Q: What is the target, and what are the starting sequences?

A: The target is a chitin-binding type-3 domain-containing protein, possibly just one domain of it, and the binder is an antibody Fv.

Target: MLYVGSTYPSNVAVGSKNAKAVFRGSTPQWAPPWQAGVRYTTGDIVRNNSGFYRCIADHNATSLEEPGIAGKTSWRYRWQTI

Starting Fv: VH: DVQLQESGPSLVKPSQTLSLTCSVTGDSIDLEGVSWIRKFPGNRLEYMGFVADDDFTYYNPSLKSRISITRDTSKNQYYLDLNSVTTEDTATYYCANGELDYWGQGTLVTVSA VL: DIVLTQSPATLSVTPGNSVSLSCRASQSVSNDLHWYQQKSHESPRLLIKYASQSTSGIPSRFSGSGSGTDFTLSINSVETEDFGMYFCQQSRRPPPTFGGGTKLEIK

Backbone model:
């Protein structure tokens, strides 16, 4: 994972543009943290806890669909673990 | 206890829209939404789609141009519409909760001229 | 789509004997694999969730094991009410998919 010191950054920029995600090969290293209340579109990548997820369906995020929640399956219609 | 029950026509003609209702009784707050699944002759099961309690929908890509799943929270009812049916859509149709642990009894729909 | 292959297609067993049913996934599903029973004229009934977790009201003679691509449902001392169809289902990657089923029948 990508850190600045011991901090996982909330944003990463390349020149004047904010990166949507950072990979090393096919392995994700950084993505913006998932947030409830955000509109996500297919292809968006987020980090939540220790996992990385790609959006597979356009949606408005709520706290009920937080990606990677153990024992829940509804988030898997919106997010794919990568 | 949660109970789901499918209702609708048992016979539909080719090219028409198949419309089914899932009625939910009991404690529906634990459902997280409703899925539709069908079982073809020969015991093949196909997941069709899902509508969440926040109106988010997921459709199986194999059906995405023909399927619509909606709900009416005031009636605790969920609806399946499948457009432009053919005889290959003949199946037993089930509704279930999002975790697929509560299933309706199923309703046989035959598509025949 | 993730393909689930169940074997054997039919299992003939004398009540009192134990059996194992196989489900193999075309790619890893981790432990996101569930088992259902469907008797004639009934809807599917969830037996085992997340590969090995028992569900409420299911007899202890049913157990599940495996992870990744290879999964097993075991029925210890089969009873006459156990005959019917058994399906595996994955929830790892949409669409959820089902195996082709194993018919458990009396020998």
């Amino acid at each position: 994972m990508l850190y600045v010191g011991s901090t996982y950054p909330s944003n990463v920029a390349v020149g004047s543009k904010n990166a949507k995600a950072v990979f090393r090969g096919s392995t994700p290293q950084w993505a913006p943290p998932w947030q409830a209340g955000v509109r996500y579109t297919t292809g968006d990548i987020v980090r939540n806890n220790s996992g990385f997820y790609r959006c597979i369906a356009d949606h408005n995020a709520t706290s009920l669909e937080e990606p990677g929640i153990a024992g829940k399956t509804s988030w898997r219609y919106r997010w794919q673990t990568i | 206890d949660v109970q789901l029950q499918e209702s609708g026509p048992s016979l539909v003609k080719p090219s028409q829209t198949l419309s089914l209702t899932c009625s939910v009784t009991g404690d529906s707050i634990d459902l997280e939404g409703v899925s539709w699944i069908r079982k073809f002759p020969g015991n093949r099961l196909e997941y069709m789609g899902f509508v969440a309690d926040d109106d988010f929908t997921y459709y199986n890509p194999s059906l995405k141009s023909r399927i619509s799943i909606t709900r009416d929270t005031s009636k605790n009812q969920y609806y399946l519409d499948l457009n432009s049916v053919t005889t290959e859509d003949t199946a037993t149709y089930y509704c279930a909760n999002g975790e697929l642990d509560y299933w309706g009894q199923g309703t046989l729909v035959t598509v025949s001229a | 789509d993730i393909v689930l292959t169940q074997s054997p297609a039919t299992l003939s067993v004398t009540p009192g004997n134990s059996v194992s049913l196989s489900c193999r996934a075309s790619q890893s599903v981790s432990n996101d694999l569930h088992w259902y029973q469907q008797k004639s004229h009934e809807s599917p009934r969830l037996l085992i969730k997340y590969a090995s977790q028992s569900t409420s009201g299911i007899p202890s003679r049913f157990s599940g094991s495996g992870s990744g691509t290879d999964f097993t449902l075991s029925i210890n001392s089969v009873e006459t009410e156990d005959f019917g169809m058994y399906f595996c289902q994955q929830s790892r990657r949409p669409p959820p998919t089902f195996g082709g089923g194993t018919k458990l029948e009396i020998k």

Q: Where is the site?

A: It spans the target's Ile56 to Glu65 region, with a strand at His59 and Asn60, and its Gly71 to Thr81 region, which is largely helical from Thr73 to Arg78. Numbering is sequential along each chain. Antibody residues are marked VH or VL, and unmarked residues are the target's.

All structures and binding outcomes here are computed predictions, not assay results. Each candidate is compared with its parent, the best design so far.

Q: Relative to the starting design, would VH p.Gly98Thr be expected to raise or lower binding?

A: Raise it, most likely, and by a lot. The starting Fv has no reliably predicted placement on the target, whereas the candidate settles with VH Thr98, in CDR-H3, against Ser74. A small side chain may supply a foothold or stiffen the loop. This becomes the parent.

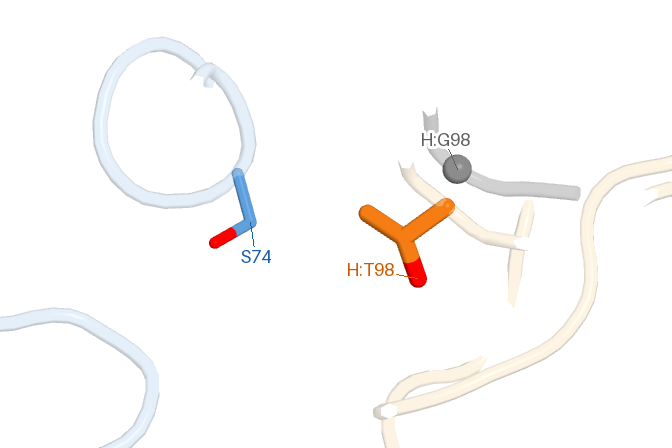
VH p.Gly98Thr beside Ser74, with the old side chain gray, the new one orange and target residues blue. In every panel, a dashed line is a polar contact in that particular model; a bond that most other predictions lack is treated as absent in the text.

Q: Would you classify VL p.Asp32Lys as affinity-enhancing, affinity-reducing or neutral?

A: Affinity-reducing, by prediction. VL Asp32 in CDR-L1 forms a salt bridge with Arg76. Lysine puts a positive charge beside that arginine, so attraction presumably turns into repulsion. The aspartate stays.

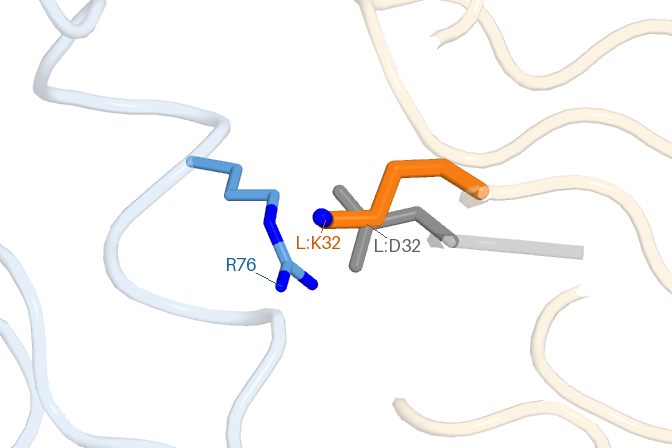
VL p.Asp32Lys beside Arg76.

Q: Tell me whether VL p.Arg92Glu gains or loses affinity.

A: It is predicted to lose affinity and is dropped. VL Arg92 in CDR-L3 lies against Arg76 despite their like charges, and glutamate replaces that contact with a salt bridge. The hydrogen bond from VL Tyr50 also shifts from the backbone of Gly71 to that of Lys72. The contacts don't explain the loss, but an added salt bridge evidently need not help.

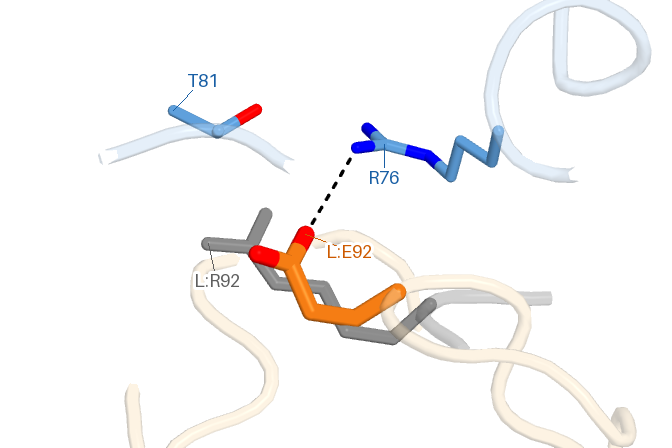
VL p.Arg92Glu with Arg76 and Thr81.

Q: Should VL p.Tyr50Phe raise or lower binding?

A: Raise it, most likely. VL Tyr50 in CDR-L2 touches Gly71 and Thr73 and hydrogen-bonds to the Gly71 backbone. Phenylalanine gives up that bond but adds contact with Lys72. Elsewhere, VH Glu99 gains a hydrogen bond to Ser74, while VH Phe56 leaves Tyr77. The ring may sit better without its hydroxyl. This is the new parent.

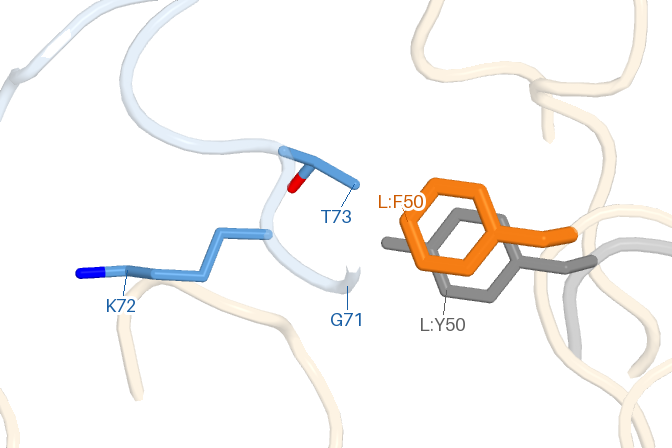
VL p.Tyr50Phe with Gly71, Lys72 and Thr73.

Q: How would you classify VH p.Tyr58Phe combined with VL p.Phe50Tyr/p.Arg92Met?

A: As affinity-reducing in the model, so the parent stands. VH position 58 in CDR-H2 meets Tyr77 with either ring, but VL Tyr50 rests only on Gly71, and VL Met92 just grazes Arg76. VH Glu99 loses a hydrogen bond to Ser74, though VH Phe56 regains Tyr77. Restoring tyrosine at VL position 50 undoes an earlier gain and probably contributes, but the other swaps may matter too.

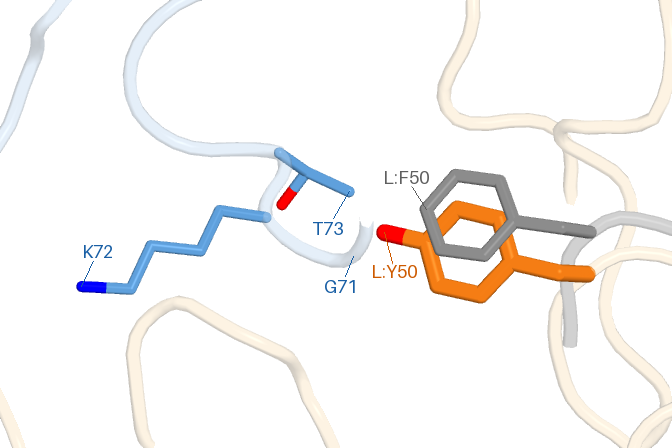
VL p.Phe50Tyr with Gly71, Lys72 and Thr73.

Q: Does VH p.Glu99Trp gain or lose affinity?

A: It loses a great deal of predicted affinity. VH Glu99 in CDR-H3 lies against Lys72 and Thr73 and hydrogen-bonds to both the backbone and side chains of Thr73 and Ser74. With tryptophan, the Fv no longer docks convincingly. A bulky indole cannot accept hydrogen bonds as a carboxylate does, which suggests that the glutamate is an anchor. It stays.

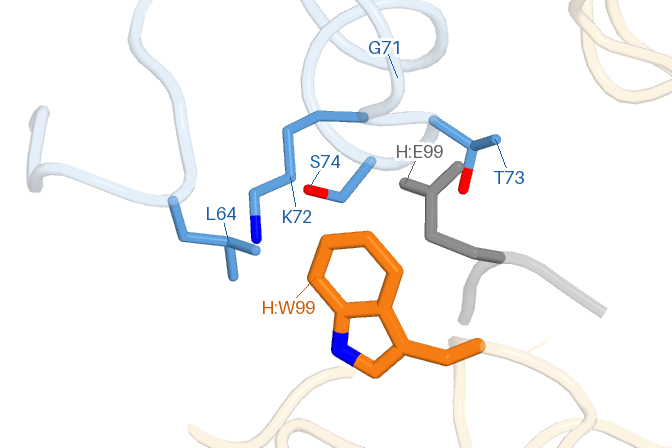
VH p.Glu99Trp with Leu64 and Gly71 through Ser74.

Q: Would VL p.Asp32Trp/p.His34Ile/p.Phe50Glu be expected to raise or lower binding?

A: Lower it, most likely. VL Trp32 trades the Arg76 salt bridge for packing against Thr73 and Arg76. VL Ile34, also in CDR-L1, loses histidine's faint contact with Thr73. VL Glu50 only brushes Gly71, where the ring covers Gly71 through Thr73, and VL Arg92 stops packing against Arg76. The blame can't be divided among the swaps, and none is kept.

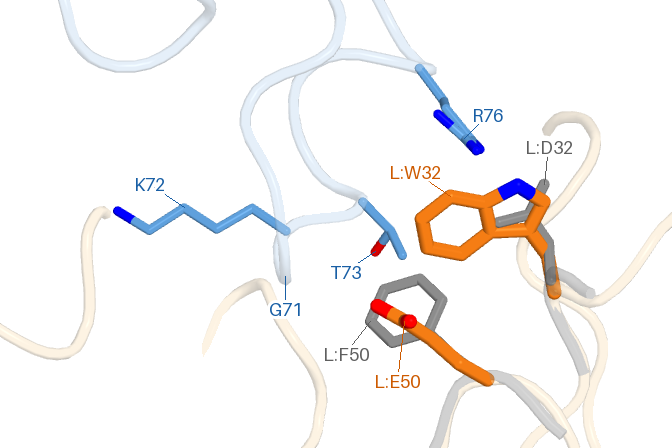
VL p.Asp32Trp/p.Phe50Glu with Gly71, Lys72, Thr73 and Arg76.

Q: Is VH p.Phe50Tyr/p.Thr98Gly with VL p.Arg92Trp affinity-enhancing, affinity-reducing or neutral?

A: Affinity-enhancing, by prediction. VH position 50 in CDR-H2 keeps its contact with Tyr77, while VH Gly98 hardly reaches Ser74. VL Trp92 removes the like charge beside Arg76 and covers both that residue and Thr81. VH Glu32 moves from Leu64 to Lys72, VH Phe56 moves from His59 to Tyr77, and VH Asp54 loses a hydrogen bond to Thr62.

An indole suits an arginine neighbor, but no swap can be credited alone. All three carry forward, so the earlier threonine is dispensable in this combination.

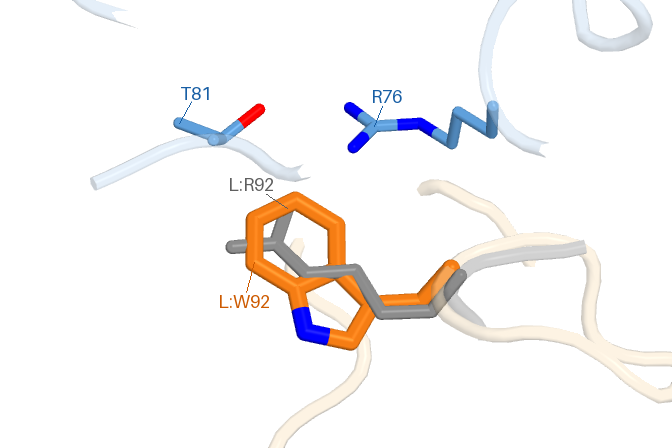
VL p.Arg92Trp with Arg76 and Thr81.

Q: Does VH p.Gly98Tyr gain affinity or lose it?

A: It is predicted to lose affinity. Where glycine makes little contact, tyrosine touches Ser74 and Tyr77 and hydrogen-bonds to the Ser74 backbone. VL Pro94 picks up Arg76, but VH Glu32 stops packing against Lys72. Since both glycine and threonine appear in improved designs, the large ring may disturb the fit despite its extra contacts. Glycine stays.

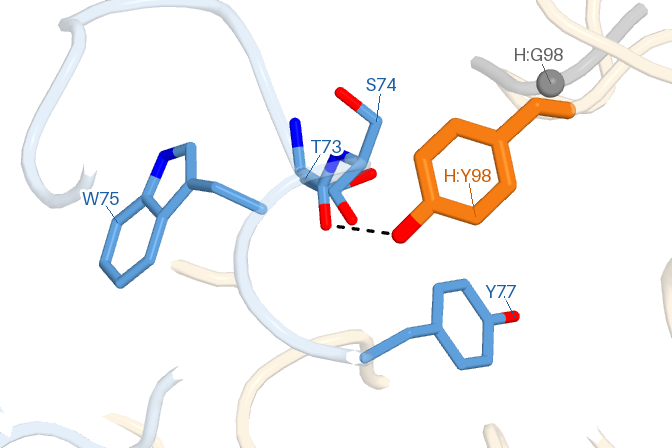
VH p.Gly98Tyr with Thr73, Ser74, Trp75 and Tyr77.

Q: Relative to the parent, should VL p.Thr55Val raise or lower binding?

A: Neither; it would likely leave binding about the same. This CDR-L2 position makes no lasting contact with the target as either residue, so replacing a hydroxyl with a methyl presumably matters little. The parent is unchanged.

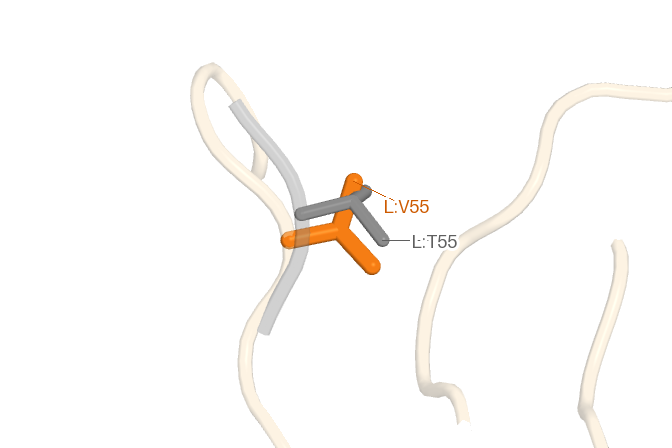
VL p.Thr55Val, with no target residue near enough to be drawn.

Q: How would you classify VL p.Phe50His?

A: As affinity-reducing in the model. Histidine retains Gly71 but lets go of Lys72 and Thr73, while VH Phe56 adds contact with His59. The smaller, more polar ring seems to cover this stretch less well, so phenylalanine remains.

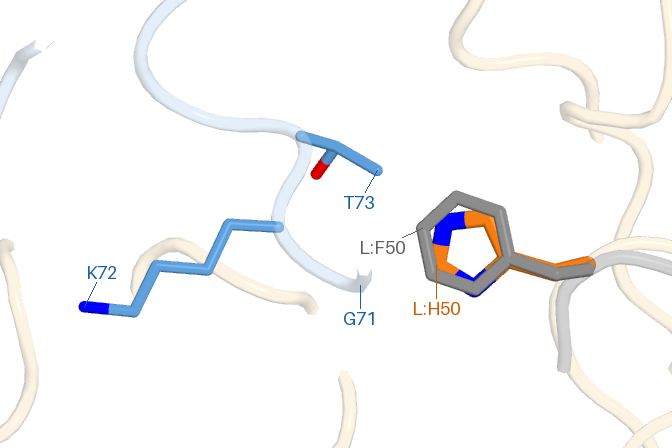
VL p.Phe50His with Gly71, Lys72 and Thr73.

Q: Tell me whether VH p.Phe56Leu gains or loses affinity.

A: It loses predicted affinity and is set aside. VH Phe56 in CDR-H2 sits against Ala57, Tyr77 and Arg78, whereas leucine touches His59 and Arg78. VL Arg93 gains a hydrogen bond to the Thr81 backbone but comes near the like charge of Arg76. Hydrophobicity alone seems insufficient here; a flat ring probably suits the neighboring tyrosine and arginine better.

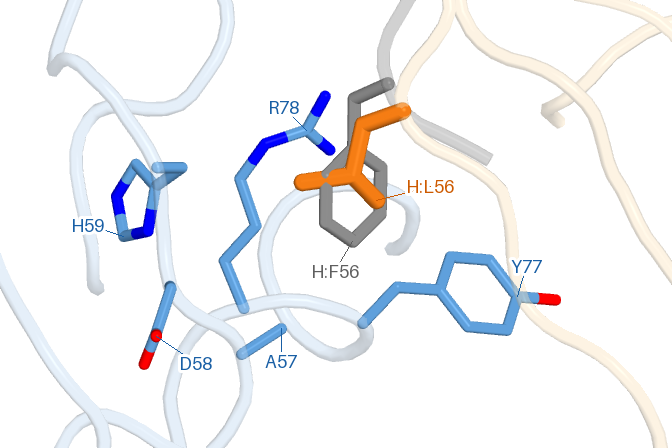
VH p.Phe56Leu with Ala57, Asp58, His59, Tyr77 and Arg78.

Q: Would VH p.Asp54Ser be expected to raise or lower binding?

A: Neither; binding would likely change little. VH Asp54 in CDR-H2 forms a salt bridge with Arg78 but sits near the negative Glu65. Serine gives up the bridge and hydrogen-bonds to Glu65, so the loss and the relief may cancel. VH Glu32 also shifts its packing from Lys72 to Leu64, and VH Phe56 adds His59. The parent keeps its aspartate.

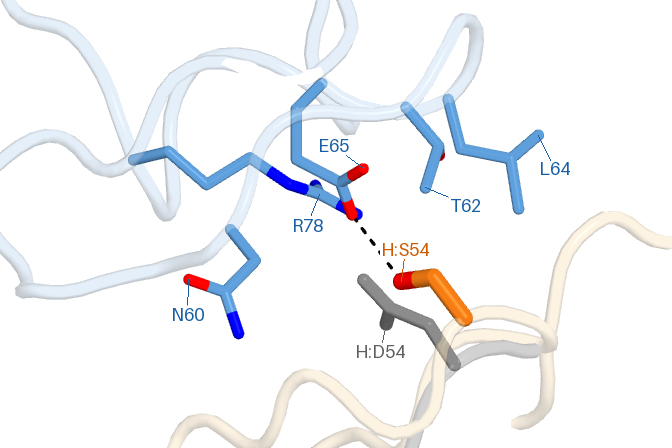
VH p.Asp54Ser with Asn60, Thr62, Leu64, Glu65 and Arg78.

Q: Is VH p.Phe56Ser affinity-enhancing, affinity-reducing or neutral?

A: Strongly affinity-reducing, by prediction, so it is dropped. Serine hydrogen-bonds to Glu65 but abandons the packing against Ala57, Tyr77 and Arg78. VH Asp54 exchanges its Arg78 salt bridge for a hydrogen bond to Thr62, the VH Thr57 backbone bonds to Arg78, and VL Pro94 reaches Arg76. These additions apparently cannot replace the ring. Leucine's milder loss fits the idea that it retains some useful bulk.

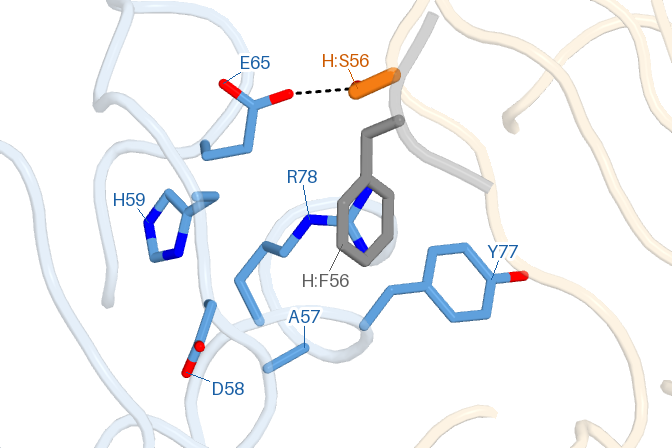
VH p.Phe56Ser with Ala57, His59, Glu65, Tyr77 and Arg78.

Q: Does VL p.Pro94Gly gain or lose affinity?

A: It is expected to lose affinity. VL Pro94 in CDR-L3 nestles against Ile56 and Tyr77, and glycine holds neither. New hydrogen bonds link the VL Ser91 backbone to Arg76 and VL Arg93 to the Thr81 backbone, but they seem not to repay the lost packing and, perhaps, loop rigidity. Proline stays.

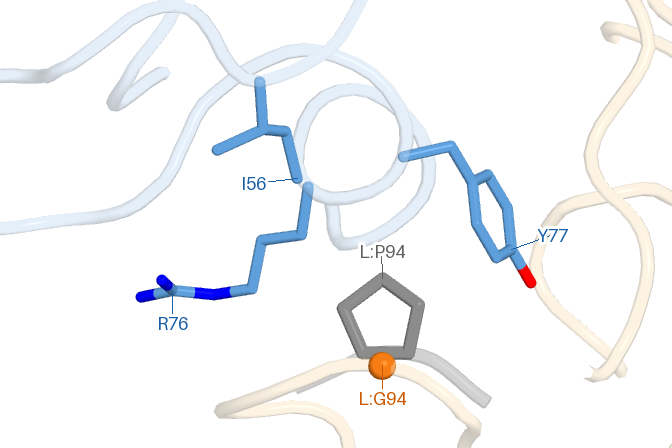
VL p.Pro94Gly with Ile56, Arg76 and Tyr77.

Q: Should VH p.Tyr50Phe with VL p.Asp32Tyr/p.Phe50Tyr raise or lower binding?

A: Lower it sharply, most likely, and the parent stands. VH position 50 still meets Tyr77. VL Tyr32 lies against Thr73 and Arg76 without the salt bridge. VL Tyr50 hydrogen-bonds to the backbone from Gly71 through Thr73 but packs only against Gly71. VL Ser91 and the VL Trp92 backbone add hydrogen bonds to Thr73 and Arg76, respectively. The lost bridge and packing plausibly outweigh these bonds, though the swaps aren't separated.

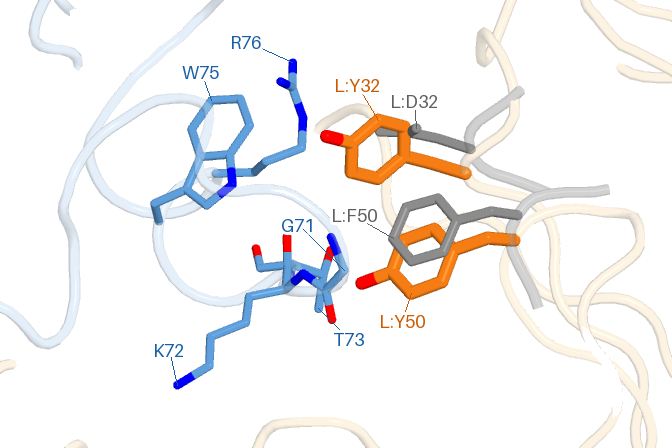
VL p.Asp32Tyr/p.Phe50Tyr with Gly71, Lys72, Thr73, Trp75 and Arg76.

Q: How would you classify VH p.Tyr58Gln with VL p.Asp32Trp/p.Arg93Gln?

A: As strongly affinity-reducing in the model. VH Gln58 merely skims Ala57 and Tyr77, where tyrosine packs against Tyr77. VL Trp32 exchanges the salt bridge for contact with Thr73, Trp75 and Arg76. VL Gln93 in CDR-L3 stays peripheral, brushing Arg76 as well as Gln80.

VL Phe50 loses Lys72 and VL Trp92 loses Thr81, although the latter's backbone bonds to Arg76 and VH Asp54 escapes the charge of Glu65. The missing ring and bridge are both plausible causes. None of the swaps is kept.

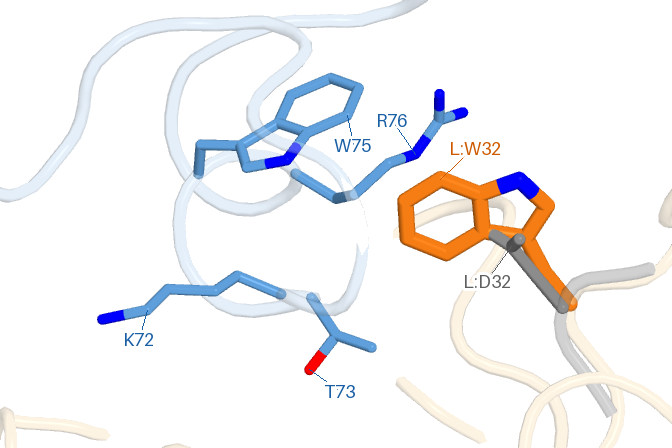
VL p.Asp32Trp with Lys72, Thr73, Trp75 and Arg76.

Q: Which design is best overall?

A: The one carrying VH p.Phe50Tyr and VL p.Tyr50Phe/p.Arg92Trp, with VH position 98 back at glycine. It is predicted to bind far better than the start, with moderate confidence in the modelled interface.

Final Fv: VH: DVQLQESGPSLVKPSQTLSLTCSVTGDSIDLEGVSWIRKFPGNRLEYMGYVADDDFTYYNPSLKSRISITRDTSKNQYYLDLNSVTTEDTATYYCANGELDYWGQGTLVTVSA VL: DIVLTQSPATLSVTPGNSVSLSCRASQSVSNDLHWYQQKSHESPRLLIKFASQSTSGIPSRFSGSGSGTDFTLSINSVETEDFGMYFCQQSWRPPPTFGGGTKLEIK

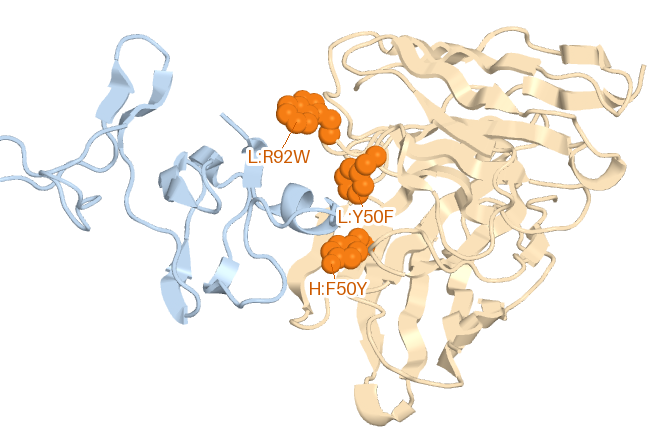
The final complex, with the target pale blue, the binder pale orange and side chains that differ from the start as orange spheres.

Q: What does this target want from a binder?

A: The predictions favor two acidic anchors: VH Glu99, hydrogen-bonded to Thr73 and Ser74, and VL Asp32, paired with Arg76. Around Tyr77 they favor rings, with the clearest evidence for VH Phe56 and VL Pro94. VH Tyr47, VH Tyr50, VH Tyr58 and VL Pro96 complete that cluster, and VH Glu32 forms a salt bridge with Lys72, though their individual contributions are untested.

Gly71 through Thr73 appears best covered by phenylalanine at VL position 50. Tryptophan at VL position 92 fits against Arg76 and Thr81, but its support comes from a combined swap. VH position 54 tolerates serine, and VL position 55 tolerates valine.

The predictions argue against large rings at VH positions 98 and 99, removing the acid at VL position 32, polar replacements for VL Phe50, and shrinking VH Phe56 or VL Pro94. Extra hydrogen bonds or salt bridges are not enough to favor a design, especially when they cost close packing.